Client: The target is a Rhodococcus antibiotic biosynthesis monooxygenase: MSDLHVVATVQAKPGSEEMVRDGFPPLEVATRKEEGCVSYQIFESTTAVRTFVVLEVFESQEAFDAHLQTPHFQAWMNTFGEHLTGAPVVHILKALP

The starting antibody Fv is: VH: QVQLQQPGAELVKPGASVKLSCKASGYFFIFFVFNWVKQRPGQGLEWIGNIYLLDDRIHYNEKFKNKATLTVDTSSSTAYMQLSSLTSDDSAVYYCANIGYPIDYWGQGTLVTVSA VL: DIVMTQAAPSVPVTPGESVSISCRSSKSVLDKNGNNNLYWFLQRPGQSPQLLIYRASNRASGVPDRFSGSGSGTAFTLRISRVEAEDVGVYYCLQRLSNSLTFGAGTKLELK

A model of the two together, with the target as the first chain:
């Protein structure tokens, strides 16, 4: 059916890349347990420095909205947000026909 | 920690408009979903609407679509609700809230008093 | 539009006793993923509301296990065992099946 696709990109501040990298596995594990999460995978860019990309698939807009309200998502942002160069760049996508 | 700050009170005249503020802190503003809730003295909670900053969605309770206007200022991490054409029926506490689970966040509420 | 009904406007209780608070919806709040989009909130005197139960039966963070929720579809119950003085307040159910949220009228819990 019509899943919701999301791409999020974050960049760590210089010196924070290891801390930010190490913060993702707990987020990934918790997010994959969400009832509406179809897939959730985190990548580190090999071409852009200190840059991480999250490929996300949720069953619906409501599932993605719920994800943003979870304690594991909010805890991650409160813990690591100050170590990012800016707000995550987020694209909410639908597949082309 | 997520916090939502609202002014304590607003005194306004019938027929005027008022713009209520809700300042968010604790993580990036773009992920906040701001719900607005009305509570008249001694009465229950009424959902007014919400605004999703990430994808520009705004939803209104049909009852309030001609009374309330929801906006945001990203630079100040502040959500706003403007109430127009005020009457005594608009005298109430107005909460802003990020109604999530398993944790929700509520402002302290703004008491709006409409008085001649 | 989904109408949420809490038939009892108030419930008196003696500390240490158990109480149940009912909520009914005019149509099913069960989504196609099997989740009941029914939530319970407590508003203590002079305070903002706070979440107690999400998706009908799950306790919110920090909520004691003497609070439990049950029900499905259109009929839901909040149970409070061994009521304490701090449980005084108004209990609201909320549906959020879609883009429109609806509160029940509230049930006030009063100590005798």
């Amino acid at each position: 059916m019509s899943d919701l696709h999301v791409v999020a990109t974050v960049q760590a501040k210089p010196g924070s890349e290891e801390m930010v990298r190490d913060g993702f596995p707990p987020l990934e594990v918790a997010t994959r347990k969400e009832e509406g999460c179809v897939s959730y995978q985190i990548f580190e860019s090999t071409t852009a420095v200190r840059t991480f990309v999250v490929l996300e698939v949720f069953e619906s807009q409501e599932a993605f909205d719920a994800h943003l309200q979870t304690p594991h998502f909010q805890a991650w942002m409160n813990t690591f947000g100050e170590h990012l160069t800016g707000a995550p760049v987020v694209h909410i996508l639908k597949a082309l026909p | 920690q997520v916090q939502l700050q609202q002014p304590g009170a607003e005194l306004v005249k019938p027929g005027a408009s008022v713009k209520l503020s809700c300042k968010a802190s604790g993580y990036f503003f773009i992920f906040f979903v701001f719900n607005w809730v009305k509570q008249r003295p001694g009465q229950g909670l009424e959902w007014i609407g919400n605004i999703y900053l990430l994808d520009d969605r705004i939803h209104y309770n049909e009852k309030f679509k001609n009374k309330a206007t929801l906006t945001v200022d990203t630079s100040s991490s502040t959500a706003y609700m403007q109430l127009s054409s005020l009457t005594s029926d608009d005298s109430a506490v107005y909460y802003c809230a990020n109604i999530g689970y398993p944790i929700d966040y509520w402002g302290q509420g703004t008491l709006v008093t409409v008085s001649a | 539009d989904i109408v949420m009904t809490q038939a009892a406007p108030s419930v008196p209780v003696t500390p240490g006793e158990s109480v149940s608070i009912s909520c009914r919806s005019s149509k099913s709040v069960l989504d196609k993923n099997g989740n009941n989009n029914l939530y319970w909130f407590l508003q203590r005197p002079g305070q903002s509301p706070q979440l107690l139960i999400y998706r009908a039966s799950n306790r919110a963070s920090g909520v004691p296990d003497r609070f439990s929720g049950s029900g499905s579809g259109t009929a839901f119950t909040l149970r409070i065992s061994r009521v304490e003085a701090e449980d005084v307040g108004v209990y609201y159910c909320l549906q959020r099946l879609s883009n429109s949220l609806t509160f029940g009228a509230g049930t006030k819990l009063e100590l005798k």

How does it sit?

Consultant: All structures and binding effects here are computed, not measured. HC and LC mark the binder's heavy and light chains, each numbered sequentially; unmarked residues are the target's.

HC Tyr27, HC Phe28 and HC Phe31 cover a helical patch comprising Leu68, Phe73, Gln74 and Met77. HC Leu54 meets Phe64 and Val90, HC Tyr52 meets Asp65, and HC Tyr101 meets Ala66. LC Asn33 rests on Glu59, and LC Arg55 pairs with Glu35.

Client: The first trial puts arginine in place of HC Tyr52, against Asp65. Is this predicted to be the better binder?

Consultant: Yes, predicted better. Arginine lies against Gln61 and forms a salt bridge with Asp65, so complementary charge probably helps. This becomes the template, the best design so far, on which trials build.

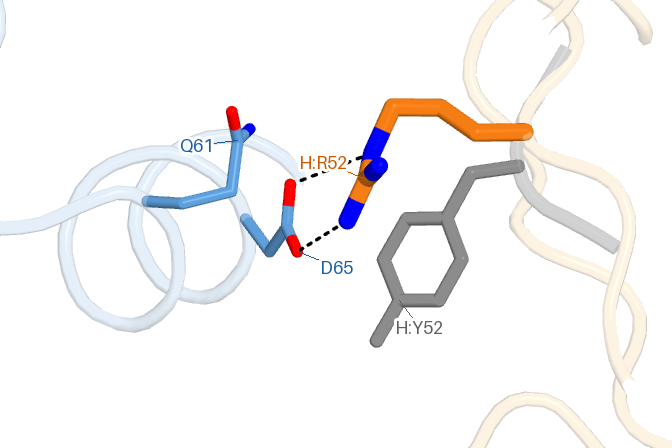
Arginine (orange) in place of HC Tyr52 (gray), with target Gln61 and Asp65 (blue). Each close-up shows one of several predicted models, with close polar atoms joined by dashes; the description keeps to bonds found in a majority of the models.

Client: LC Asn33 hydrogen-bonds to Glu59's backbone. Does methionine in its place weaken or strengthen the grip?

Consultant: It greatly weakens the predicted grip. No reliable pose emerges, so blaming a lost hydrogen bond is conjecture.

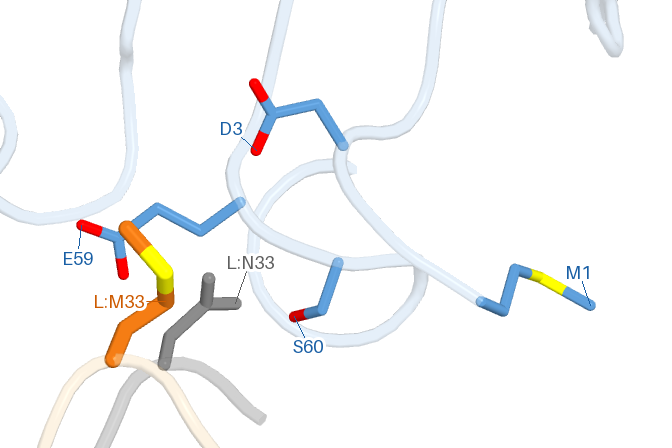
Methionine in place of LC Asn33, with Glu59 and Ser60.

Client: Take glutamine in place of HC Asp55, which grazes Ile92; glutamine in place of HC Ile103, backbone-bonded to Gln69; and histidine in place of LC Asn35, hydrogen-bonded to Glu59. Is affinity likely to rise or fall?

Consultant: Likely to rise, and all three enter the template. HC Gln55 hydrogen-bonds to Gln61 and rests on Ile92, HC Gln103 keeps the backbone bond, and LC His35 retains Glu59 while reaching Glu35. Removing an acid near this acidic surface may help, but no substitution is isolated.

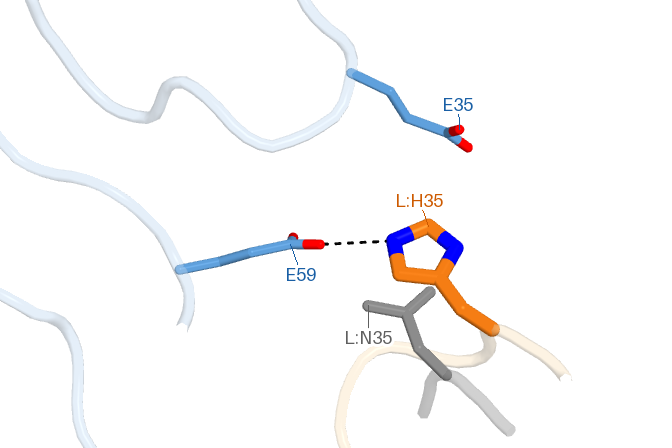
Histidine in place of LC Asn35, with Glu35 and Glu59.

Client: HC Phe31 contacts Leu68, Phe73, Met77 and Pro88. Is isoleucine in its place predicted to bind better?

Consultant: No, predicted far worse. Isoleucine reaches only Phe73, and probably cannot fill this hydrophobic patch as the ring does.

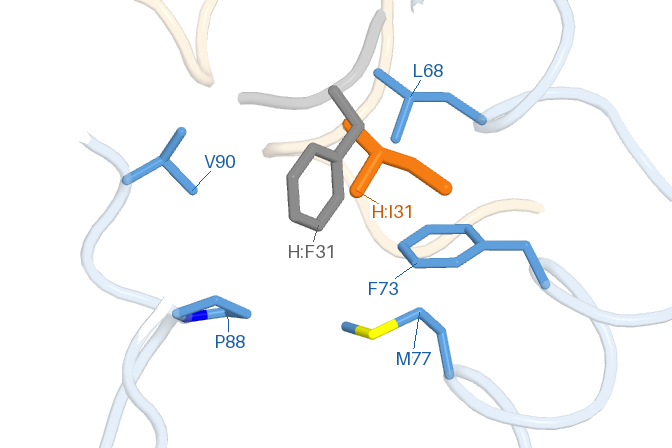
Isoleucine in place of HC Phe31, with Leu68, Phe73, Met77 and Pro88.

Client: Does restoring tyrosine in place of HC Arg52, partner to Gln61 and Asp65, loosen or tighten the grip?

Consultant: It loosens the modelled grip. Tyrosine only brushes Asp65, and LC Arg96 also loses its salt bridge there, again suggesting that Asp65 favors positive partners.

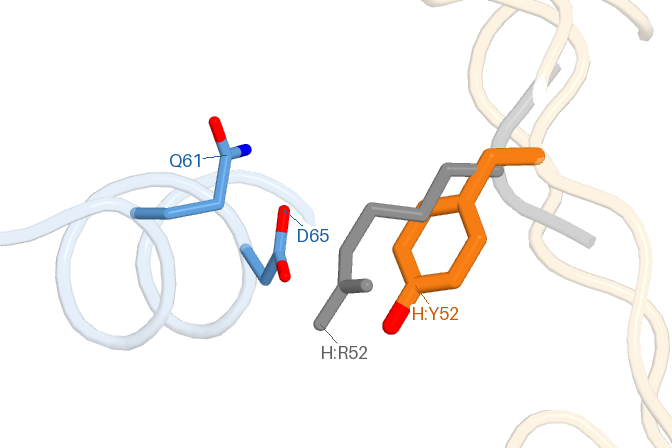
Tyrosine in place of HC Arg52, with Gln61 and Asp65.

Client: Assess leucine in place of HC Pro102, against Gln69 and Thr70; serine in place of LC Lys32, against Met1; and leucine in place of LC Arg96, paired with Asp65.

Consultant: Likely to lose much affinity. Neither leucine keeps a stable contact, and serine scarcely reaches Met1. Lost proline packing and the missing salt bridge could both contribute.

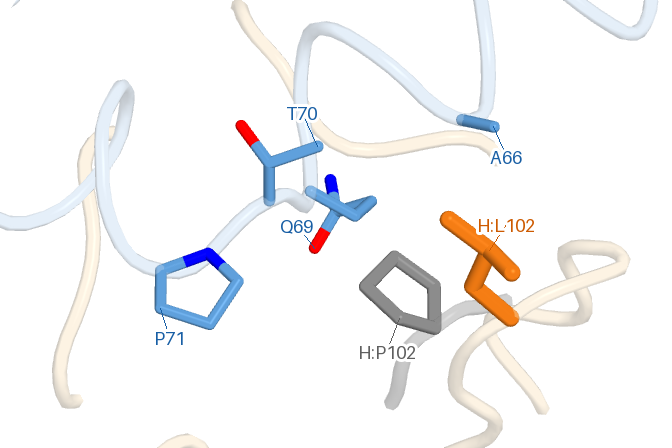
Leucine in place of HC Pro102, with Gln69 and Thr70.

Client: LC Arg55 forms salt bridges with Glu35 and Glu59. Is isoleucine in its place predicted to be better?

Consultant: No, predicted worse. Isoleucine merely skims Glu35, presumably leaving both acids short of a countercharge.

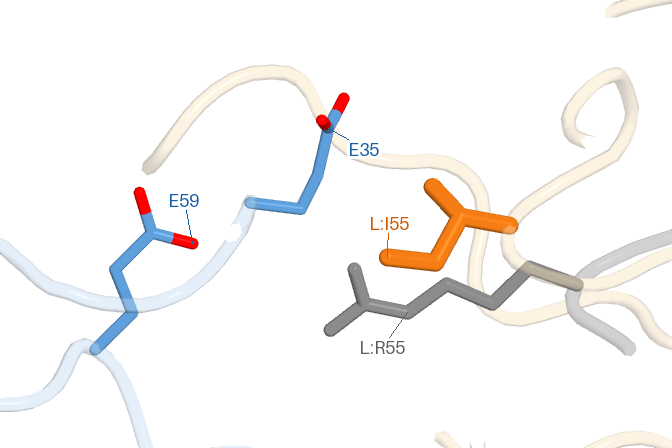
Isoleucine in place of LC Arg55, with Glu35 and Glu59.

Client: How does the grip respond to asparagine in place of HC Tyr101, which lies across Glu62 and Ala66?

Consultant: It is predicted to weaken sharply. Asparagine makes only glancing contact with Ala66, and seems too short to cover this helix face.

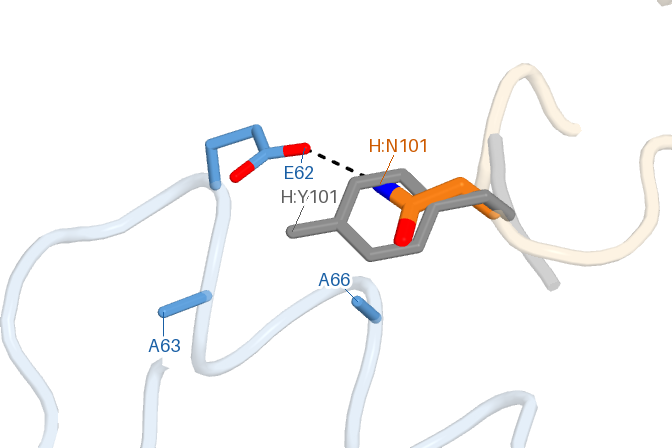
Asparagine in place of HC Tyr101, with Glu62 and Ala66.

Client: HC Tyr27 bonds to Leu68's backbone and touches Phe73, Gln74 and Met77. Assess glutamate in its place, with glutamine in place of HC Arg52, paired with Asp65, and methionine in place of HC Gly100, which grazes Gln69.

Consultant: A large affinity loss is likely, and there is no trustworthy pose. Lost aromatic packing, less favorable charge and crowding are all possible causes.

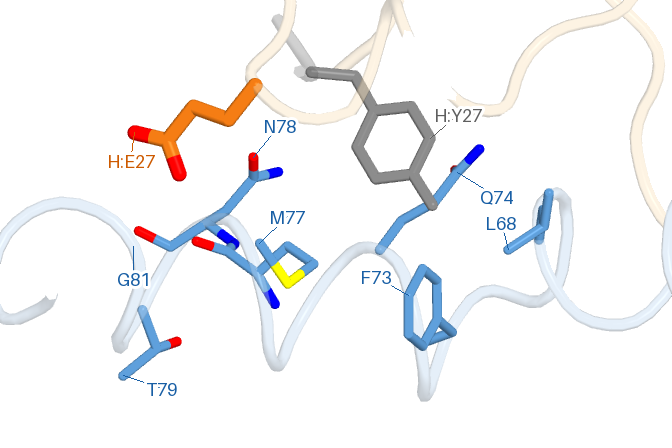
Glutamate in place of HC Tyr27, overlaid on the earlier pose, with Leu68, Phe73, Gln74 and Met77.

Client: Is lysine in place of HC Tyr101, over Glu62 and Ala66, predicted to bind better?

Consultant: No, predicted worse. Lysine touches Glu62 without a salt bridge and misses Ala66. Charge apparently cannot replace the ring's breadth.

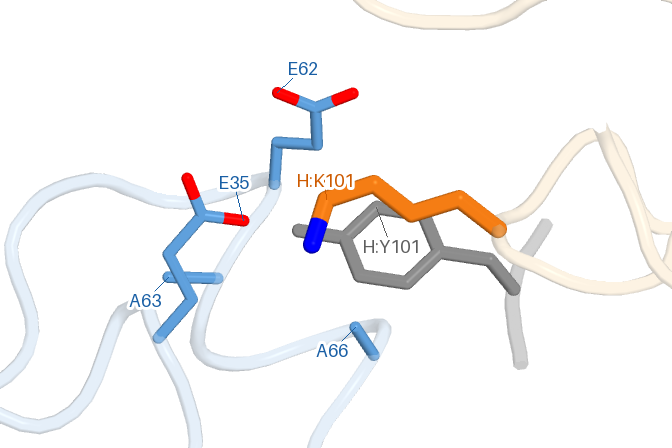
Lysine in place of HC Tyr101, with Glu62 and Ala66.

Client: Take lysine in place of HC Arg52, paired with Asp65; threonine in place of LC Asp31, near the like-charged Glu62; and proline in place of LC Tyr39, hydrogen-bonded to Glu62. Weaker grip or stronger?

Consultant: Neither; the predicted grip is essentially unchanged, and the template stays. Lysine keeps the salt bridge, threonine meets Glu59, and proline has no lasting contact. Relieved repulsion may offset the lost bond.

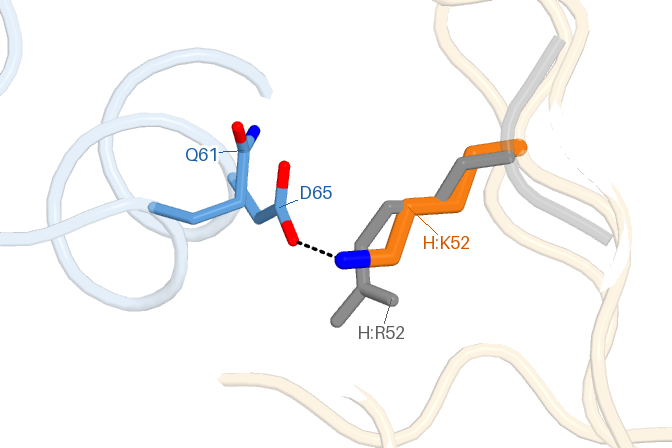
Lysine in place of HC Arg52, with Gln61 and Asp65.

Client: Assess leucine in place of HC Arg52, paired with Asp65, plus valine in place of both HC Asn98, backbone-bonded to Gln69, and LC Lys32, against Met1.

Consultant: Likely to lose affinity. HC Val98 touches Gln69 without the bond, and the other two disengage. Losing the Asp65 bridge is a plausible cause, though not isolated here.

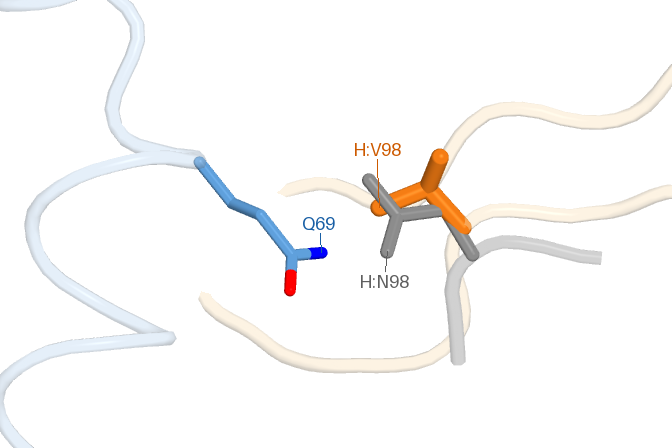
Valine in place of HC Asn98, with Gln69.

Client: Consider isoleucine in place of HC Gln103, backbone-bonded to Gln69; leucine in place of LC Lys32, against Met1; and glutamate in place of LC Arg96, paired with Asp65. Is binding predicted to improve?

Consultant: No, predicted far worse. The first two keep those contacts, while LC Glu96 sits near Glu62 and Asp65, making repulsion the leading suspect.

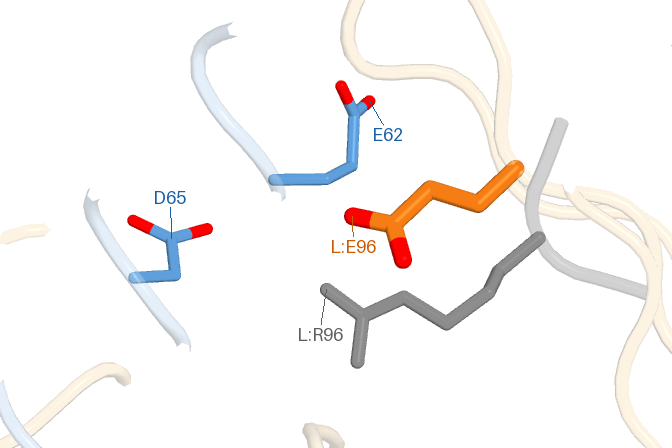
Glutamate in place of LC Arg96, with Glu62 and Asp65.

Client: Does leucine in place of LC Asn37, which hardly reaches Glu62, weaken or strengthen the grip?

Consultant: It strengthens the predicted grip and joins the template. Leucine settles against Glu62, as does LC Arg96. Glutamate's methylene groups may offer useful nonpolar packing.

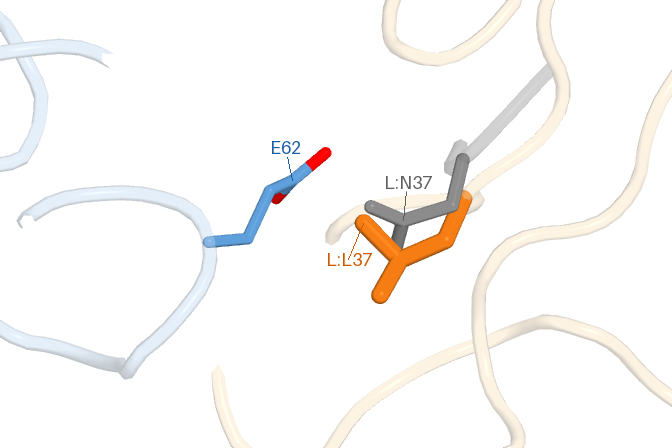
Leucine in place of LC Asn37, with Glu62.

Client: On this template, assess methionine in place of LC Asn33, still bonded to Glu59's backbone.

Consultant: Likely to lose affinity. Methionine touches Glu59, but its side chain cannot donate that hydrogen bond, and the loss seems uncompensated in this loop.

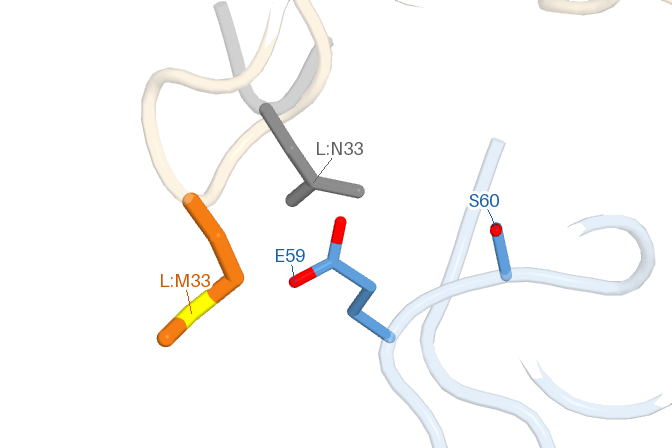
Methionine in place of LC Asn33, with Glu59 and Ser60.

Client: Combine that substitution with serine in place of both LC Asp31, near Glu62, and LC Lys32, which pairs with Asp3, touches Ser2 and bonds to the Met1 and Glu59 backbones. Is this predicted to be better?

Consultant: Yes, predicted better, and all three are kept. LC Ser31 hydrogen-bonds to Glu59, and LC Ser32 to Asp3. LC Met33 now reaches Val38 and bonds to Glu59 through its own backbone. Smaller, uncharged neighbors may let the loop resettle while removing repulsion, though whether methionine itself helps is unresolved.

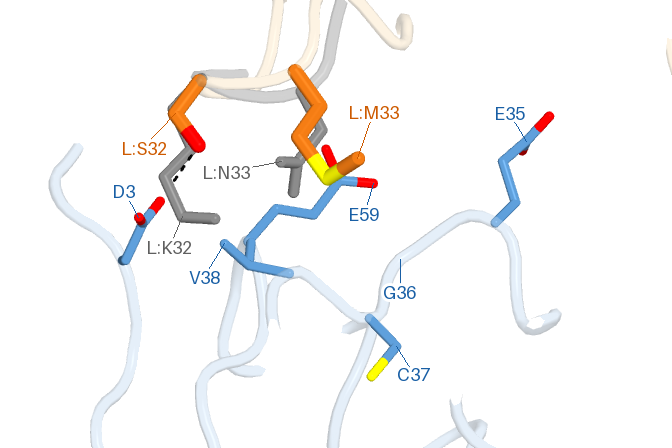
Methionine in place of LC Asn33 and serine in place of LC Lys32, with Asp3, Val38 and Glu59, the old binder overlaid on the new pose.

Client: Which design is best overall?

Consultant: That one, predicted to bind far better than the start. It carries HC Arg52, HC Gln55, HC Gln103, LC Ser31, LC Ser32, LC Met33, LC His35 and LC Leu37: VH: QVQLQQPGAELVKPGASVKLSCKASGYFFIFFVFNWVKQRPGQGLEWIGNIRLLQDRIHYNEKFKNKATLTVDTSSSTAYMQLSSLTSDDSAVYYCANIGYPQDYWGQGTLVTVSA VL: DIVMTQAAPSVPVTPGESVSISCRSSKSVLSSMGHNLLYWFLQRPGQSPQLLIYRASNRASGVPDRFSGSGSGTAFTLRISRVEAEDVGVYYCLQRLSNSLTFGAGTKLELK

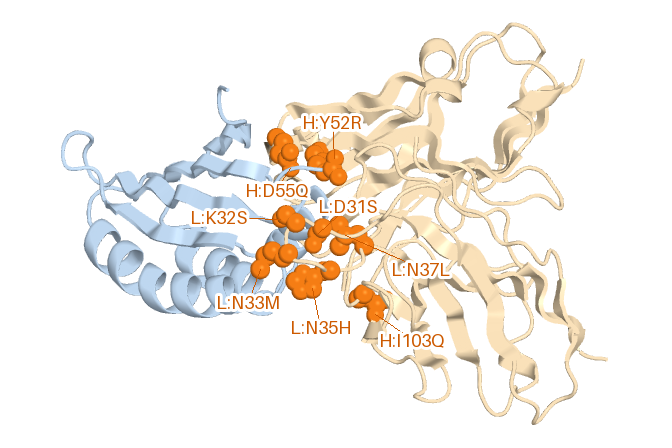
The final complex, target pale blue and binder pale orange, with side chains that differ from the start as orange spheres.

Client: What does this target want?

Consultant: The predictions favor aromatic rings on its helices: HC Phe31 over Leu68, Phe73 and Met77, and HC Tyr101 over Glu62 and Ala66. They favor positive partners for its acids: HC Arg52 and probably LC Arg96 at Asp65, and LC Arg55 at Glu35 and Glu59. LC Leu37 adds nonpolar packing, while HC Gln55 and the LC serines add hydrogen bonds, though these are supported only in combination.

They argue against replacing those rings with nonaromatic side chains, removing those positive charges, or placing acids near Glu62 and Asp65. Methionine in place of LC Asn33 is favored only alongside the serines, so that loop is best judged as a unit.